A nanobody against the nickel metallochaperone HypA

The target was the bacterial hydrogenase maturation protein HypA: MHEMAIVNNLLNECEKIAKQKNAKKINAVYVSLGRLSGVEEHYFKEAFNAFVQDENSIYYKAKLYVSVCELELFCFDCAKNCIQEKNEFICKHCSSVNVKVLKGDEMLLNSIELDV

The starting binder was a nanobody: DVQLVESGGGLVQAGGSLRLSCAASGFTVSNDDMYWGRQAPGKGREWVSGINYDDGSTAYASSVKGRFTISRDNAKNTLYLQMNNLKPEDTALYYCAKLVREYGRQGIDITAIYWGQGTQVTVSS

This is the structural model for those sequences.
């Protein structure tokens, strides 16, 4: 499942940060999932929960907090940013299709909470 | 180096009072958010009370509101918890904590929590 690989990479990044801070434990991980990231929230959470069962890990029993990052577009015709409620690639101000994606296409690590 | 040293715990009868102290070194208590937490045997850590660094505003868990008062003495670099009308359910290891938030240049924020070793409070019925 590709969510397992994504979570593995996420936790490796969190562990690197924790080591740089000489932390003893990762308590919580805060992630935003873009609507176009290709990451299924349910499977992502299940994969995360599996990794944090490792009693020998610095992230044992860590909590996961997920927020959804909405699709945000830039319209080249009216030079405005648009936050979309649906996955529609149309400027909501002028109905142009001459747009690009600014946000909502990635999974991002927002923050971590550590015991030092 | 950051150090937090709690004192003032002990055995007290229900209805009694105690004042806990947290002597800080390696930082200034007014520069960071400070908290008291507690842990009863066999239970997880419980947040008790906090004081915000910038305006000194305070907050309390519902279980202690009206009975406990957090304060700080910046000249002594010390955090306090005044505990009144103590109950047996207040029995726990009490510890102070420093919470440091770091806002990363690449968009990753870090919350780092530094804990003291704690002071035992035991409330007999």

Binder residues 109, 111 and 113, in the CDR3 loop, formed backbone hydrogen bonds along target Asn110 to Val116, a mostly strand segment. Nearby CDR3 side chains reached target Ile17 and Lys21 on a helix, while framework Arg45 and Trp115 met target Asp115. Numbering is sequential along each chain, and residues belong to the binder unless marked as the target's.

All structures and outcomes here are unverified predictions from a model. Each candidate was made from the parent, the best design so far, and compared with it.

Candidate 1 combined Glu102Lys and Ala112Ser. Glu102 had formed a salt bridge with target Lys21, and Ala112 had grazed target Leu114 and Val116. The calculation strongly disfavored the pair. No reliable pose emerged, plausibly because two positive charges now faced each other.

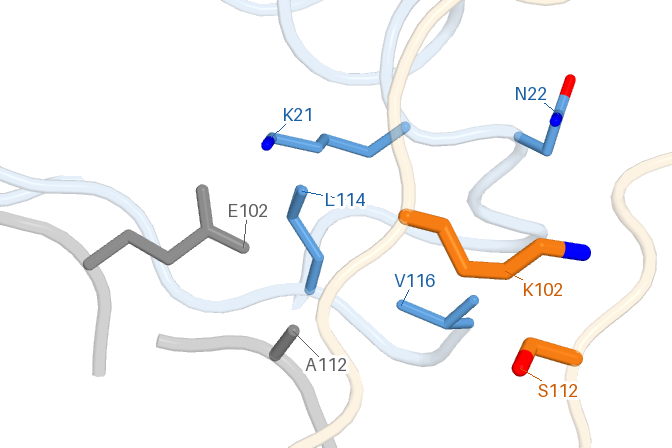
Glu102Lys and Ala112Ser on the parent's pose near target Lys21, Leu114 and Val116, with old side chains gray, new ones orange and target residues blue. The close-ups each come from a single predicted structure, whose polar contacts are dashed; the text follows the consensus of the predictions, so the two can differ.

Candidate 2 carried Gly104Asn and Asp109Leu. Gly104 had lacked steady contact, while Asp109 had bonded through its backbone to target Asn110 and Ile112 and rested against target Ser111. The edits were predicted to stabilize the complex, and both were kept. Leu109 preserved those contacts, Asn104 brushed target Ile17, and Ile110 gained packing against target Lys21. Leucine may have been easier to bury than a carboxylate, though neither edit was tested alone.

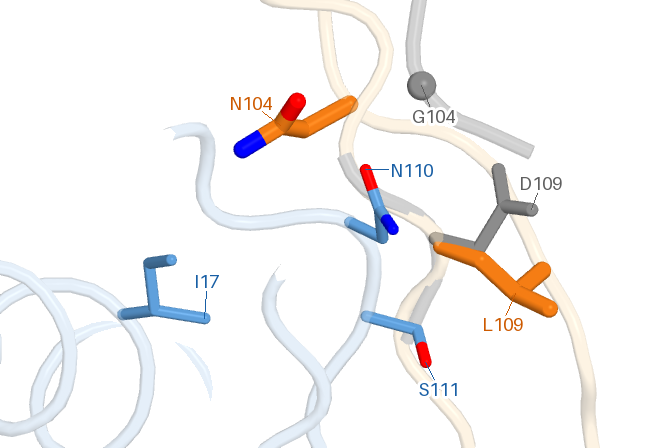
Asp109Leu and Gly104Asn with target Ile17, Asn110 and Ser111.

In candidate 3, Ala112Lys replaced the alanine beside target Leu114 and Val116, and Ile113Ala shortened a side chain lying against target Glu113. A large destabilization was predicted. The binder could not be placed confidently, perhaps through crowding by lysine, lost packing, or both.

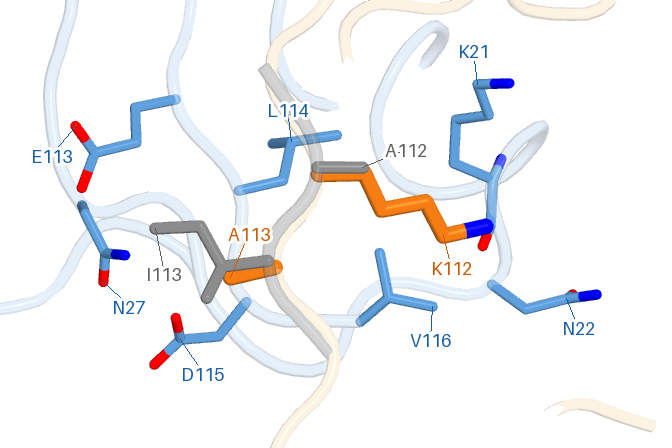
Ile113Ala and Ala112Lys on the parent's pose near target Glu113 to Val116.

Candidate 4 introduced Leu109Ser and Thr111Asn, at residues resting on target Ser111 and Glu113, respectively. It was disfavored by the calculation. The same contacts persisted, so the cost may have lain in the weaker strand preference of these polar replacements.

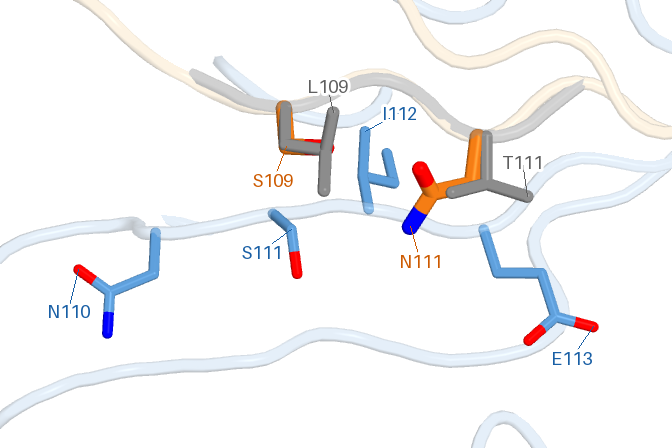
Thr111Asn and Leu109Ser with target Asn110 to Glu113.

Candidate 5 joined Asp32Tyr, at a CDR1 position without steady target contact, to Ile113His, where isoleucine had leaned on target Glu113. The calculation favored it, and it became the parent. His113 kept the packing and backbone bonds and added a hydrogen bond to target Glu113, while Ile110 picked up contact with target Leu114. Tyr32 remained off the interface, but its share could not be separated.

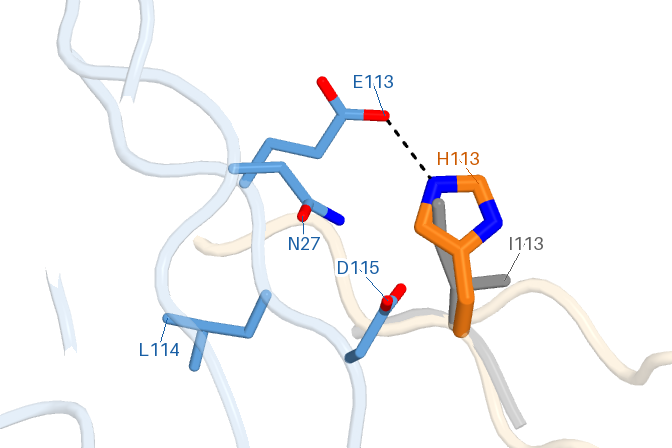
Ile113His with target Asn27, Glu113 and Leu114.

In candidate 6, Glu102Asp shortened the partner of target Lys21, and Leu109Ile reshaped the side chain over target Ser111. Together they were predicted to destabilize the complex. The salt bridge, packing and backbone bonds all survived, leaving the result unexplained by contacts.

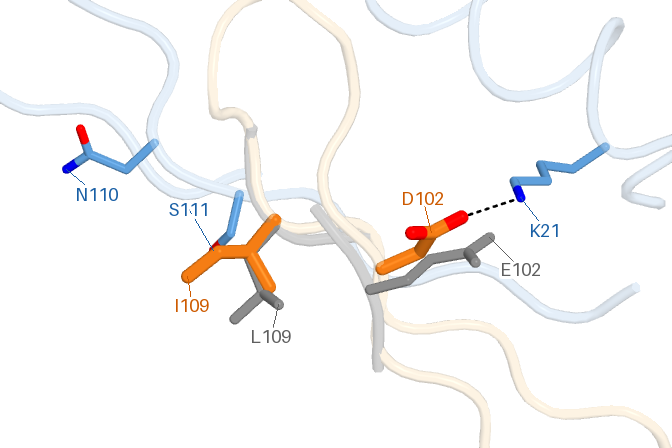
Leu109Ile and Glu102Asp with target Lys21, Asn110 and Ser111.

Candidate 7 carried His113Asn and Tyr114Ile, replacing rings that had lain against target Glu113 and Val116, respectively. The calculation disfavored it. Asn113 hydrogen-bonded to target Glu113 and the backbone of target Leu114 but lost its packing, and Ile114 only skimmed target Val116. Polar bonds apparently did not repay the lost surface.

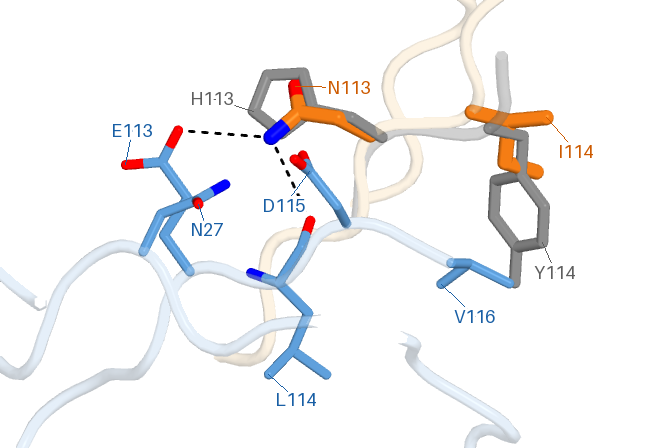
His113Asn and Tyr114Ile with target Glu113 to Val116.

Candidate 8 paired Glu102Lys, at the bridge to target Lys21, with Thr111Ile, at a residue touching target Glu113. The complex was predicted to be greatly destabilized. No dependable arrangement was found, and the charge reversal shared with candidate 1 was the likelier cause.

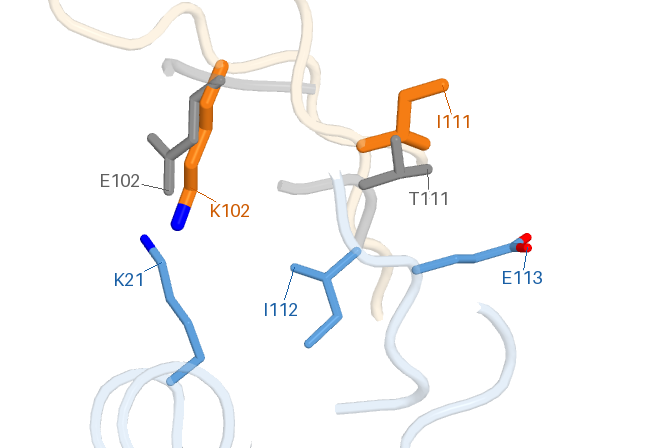
Thr111Ile and Glu102Lys on the parent's pose near target Lys21, Ile112 and Glu113.

Candidate 9 made Leu99Val, at a CDR3 position without steady target contact, and His113Ile, removing the hydrogen bond to target Glu113. This pair was favored by the calculation and carried forward. Ile113 retained the packing and backbone bonds, Val99 gained no partner, and Ile110 lost target Leu114. The contacts did not explain the gain; valine may have helped shape the loop.

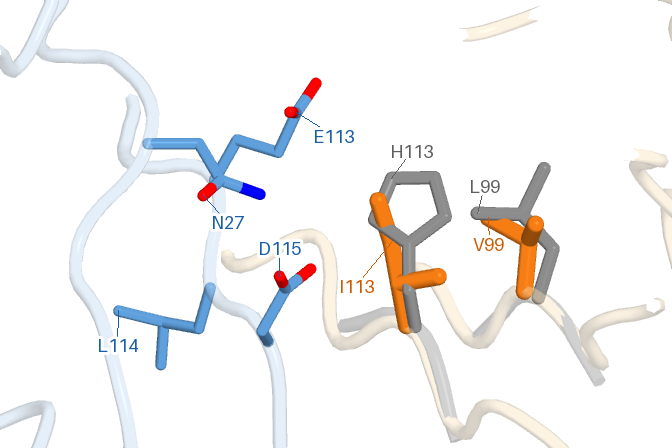
His113Ile and Leu99Val with target Asn27, Glu113 and Leu114.

In candidate 10, Glu102Arg altered the partner of target Lys21, and Ile110Val trimmed a side chain nestled among target Ile17, Lys21 and Ile112. The calculation heavily disfavored the combination. It gave no trustworthy pose, suggesting that arginine, like lysine, was repelled by target Lys21.

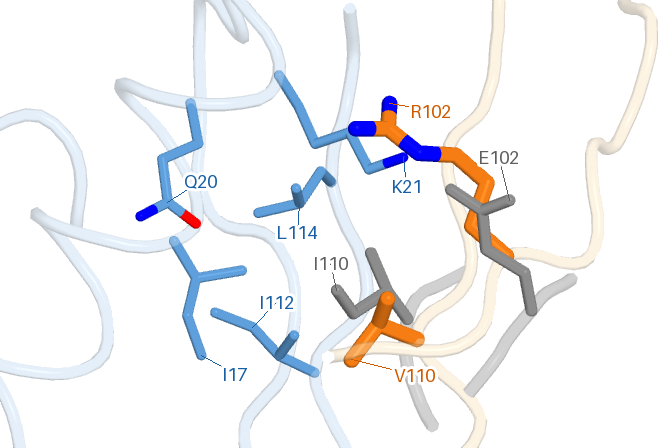
Ile110Val and Glu102Arg on the parent's pose near target Ile17, Lys21 and Ile112.

Candidate 11 combined Leu109Thr, over target Ser111, with Ile110Asp, at the contact with target Ile17, Lys21 and Ile112. Severe destabilization was predicted. The binder's placement became uncertain, probably because burying a charge against two isoleucines is costly, even with a lysine nearby.

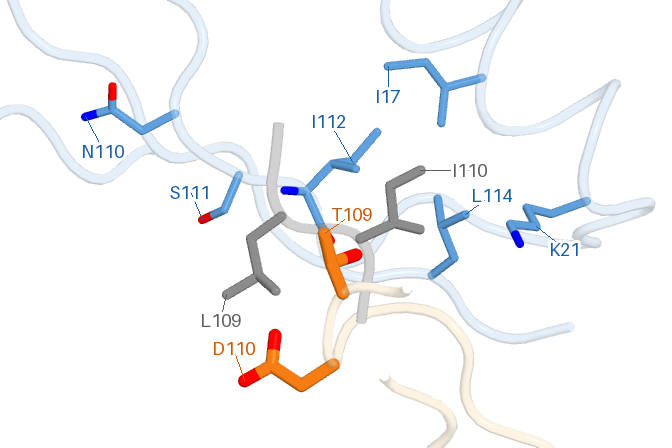
Ile110Asp and Leu109Thr on the parent's pose near target Ile17, Lys21, Ser111 and Ile112.

Candidate 12 placed Ile110Thr in that same patch and Tyr114Trp at the contact with target Val116. It was strongly disfavored by the calculation. Thr110 touched target Lys21 and Leu114 but lost both target isoleucines, and Ile108 lost target Ser111. Since Trp114 still met target Val116, the smaller, more polar residue at 110 seemed the main liability.

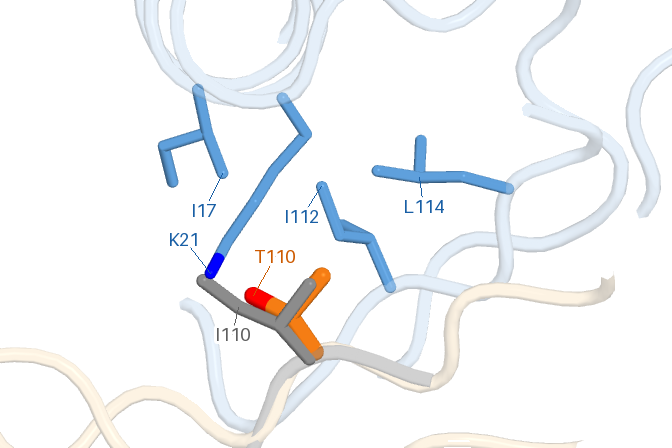
Ile110Thr with target Ile17, Lys21, Ile112 and Leu114.

Candidate 13 carried Ile108Val and Ile110Val. Ile108 had covered target Ile17, Leu109 and Ser111, next to the patch held by Ile110. Predicted stability was essentially unchanged, and the parent stayed. Val108 lost target Ile17, whereas Val110 kept its partners, which pointed to arginine as the problem in candidate 10.

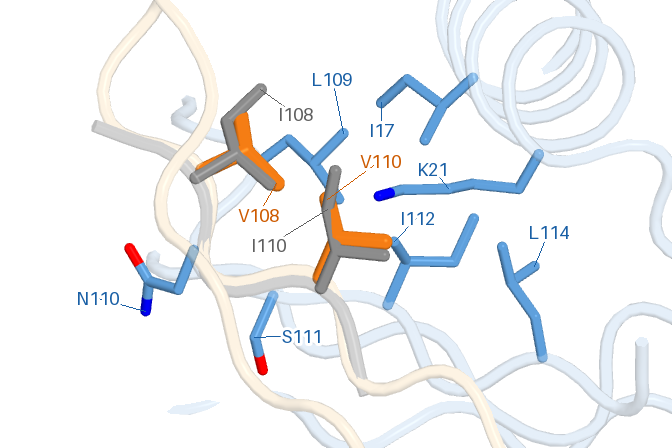
Ile108Val and Ile110Val with target Ile17, Lys21, Leu109 and Ile112.

Candidate 14 repeated Ile108Val alongside Gly107Asp, where glycine had lightly touched target Asn110. The calculation neither favored nor disfavored it, and neither edit was kept. Val108 again lost target Ile17, and Asp107 remained at the margin, where its charge could presumably stay solvated.

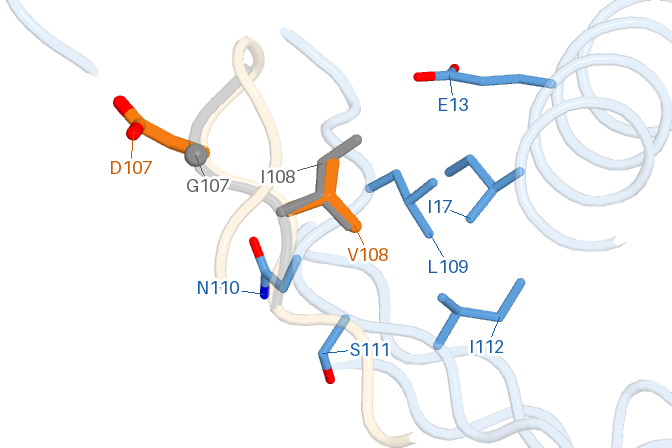
Ile108Val and Gly107Asp with target Ile17, Leu109 and Asn110.

In candidate 15, Thr111Val and Ile113Leu changed the residues flanking target Glu113. The predicted complex was about as stable as before, so the parent was retained. Packing and backbone bonds persisted, as might be expected of similarly sized replacements.

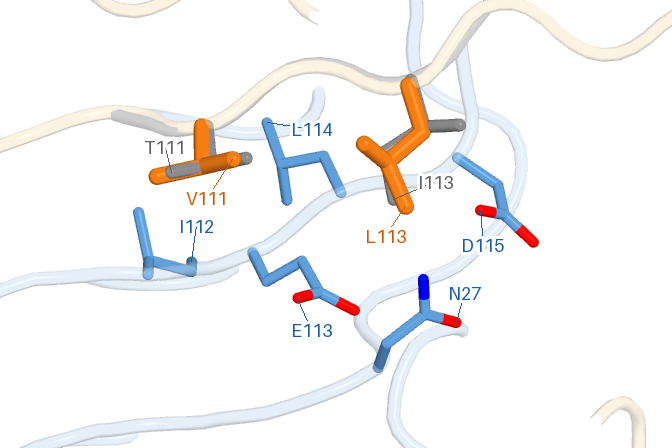
Ile113Leu and Thr111Val with target Ile112, Glu113 and Leu114.

Candidate 16 combined Glu102Ala, at the bridge to target Lys21, with Asn104Asp, at a glancing contact with target Ile17. The edits were predicted to destabilize the complex. Asp104 kept its light touch, but Ala102 had no steady partner and Ile108 lost target Ile17. Removing the charge at 102 appeared less costly than reversing it.

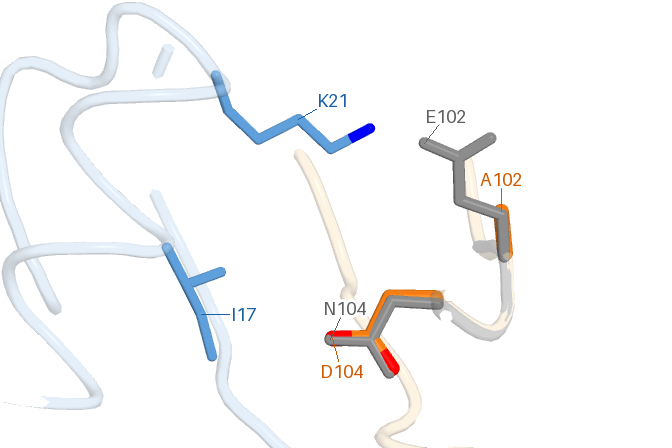
Glu102Ala and Asn104Asp with target Ile17 and Lys21.

Candidate 17 brought together Glu102Lys and Ile113Leu, at the contacts with target Lys21 and Glu113. The calculation disfavored it by a wide margin. No convincing pose remained, and because Leu113 had been tolerated in candidate 15, charge repulsion was again the probable reason.

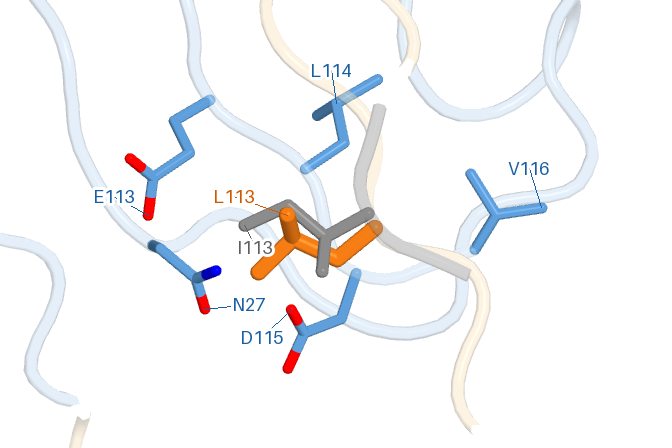
Ile113Leu on the parent's pose near target Glu113 to Val116.

The best design overall was candidate 9: DVQLVESGGGLVQAGGSLRLSCAASGFTVSNYDMYWGRQAPGKGREWVSGINYDDGSTAYASSVKGRFTISRDNAKNTLYLQMNNLKPEDTALYYCAKVVREYNRQGILITAIYWGQGTQVTVSS

It carried Asp32Tyr, Leu99Val, Gly104Asn and Asp109Leu, with position 113 returned to isoleucine. The calculation strongly favored it over the start and modelled its interface with confidence.

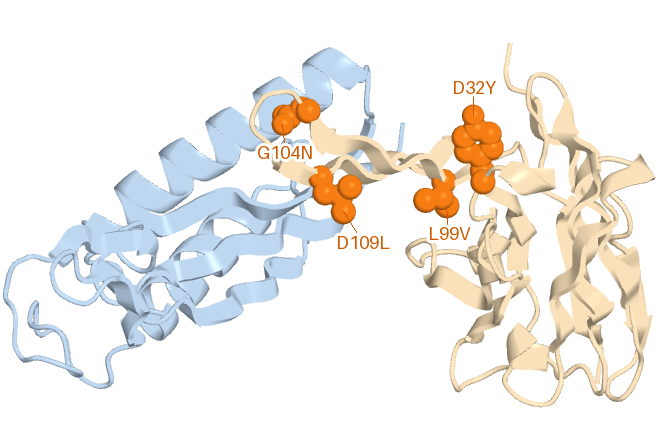
The final complex, with the target pale blue, the binder pale orange and side chains differing from the start as orange spheres.

The predictions favored a CDR3 paired with the target strand through the backbones of residues 109, 111 and 113. Leucine suited 109, threonine or valine suited 111, and 113 accepted isoleucine, leucine or histidine, each able to pack against target Glu113. Position 102 was best served by glutamate facing target Lys21, and 108 and 110 by isoleucine or valine against the hydrophobic surface of helix and strand. An aromatic residue at 114 maintained packing with target Val116, while Arg45 and Trp115, never varied, held target Asp115. As far as paired edits could show, the chief things to avoid were a positive charge at 102, a polar or charged residue at 110, and a bulky residue at 112 combined with a small one at 113.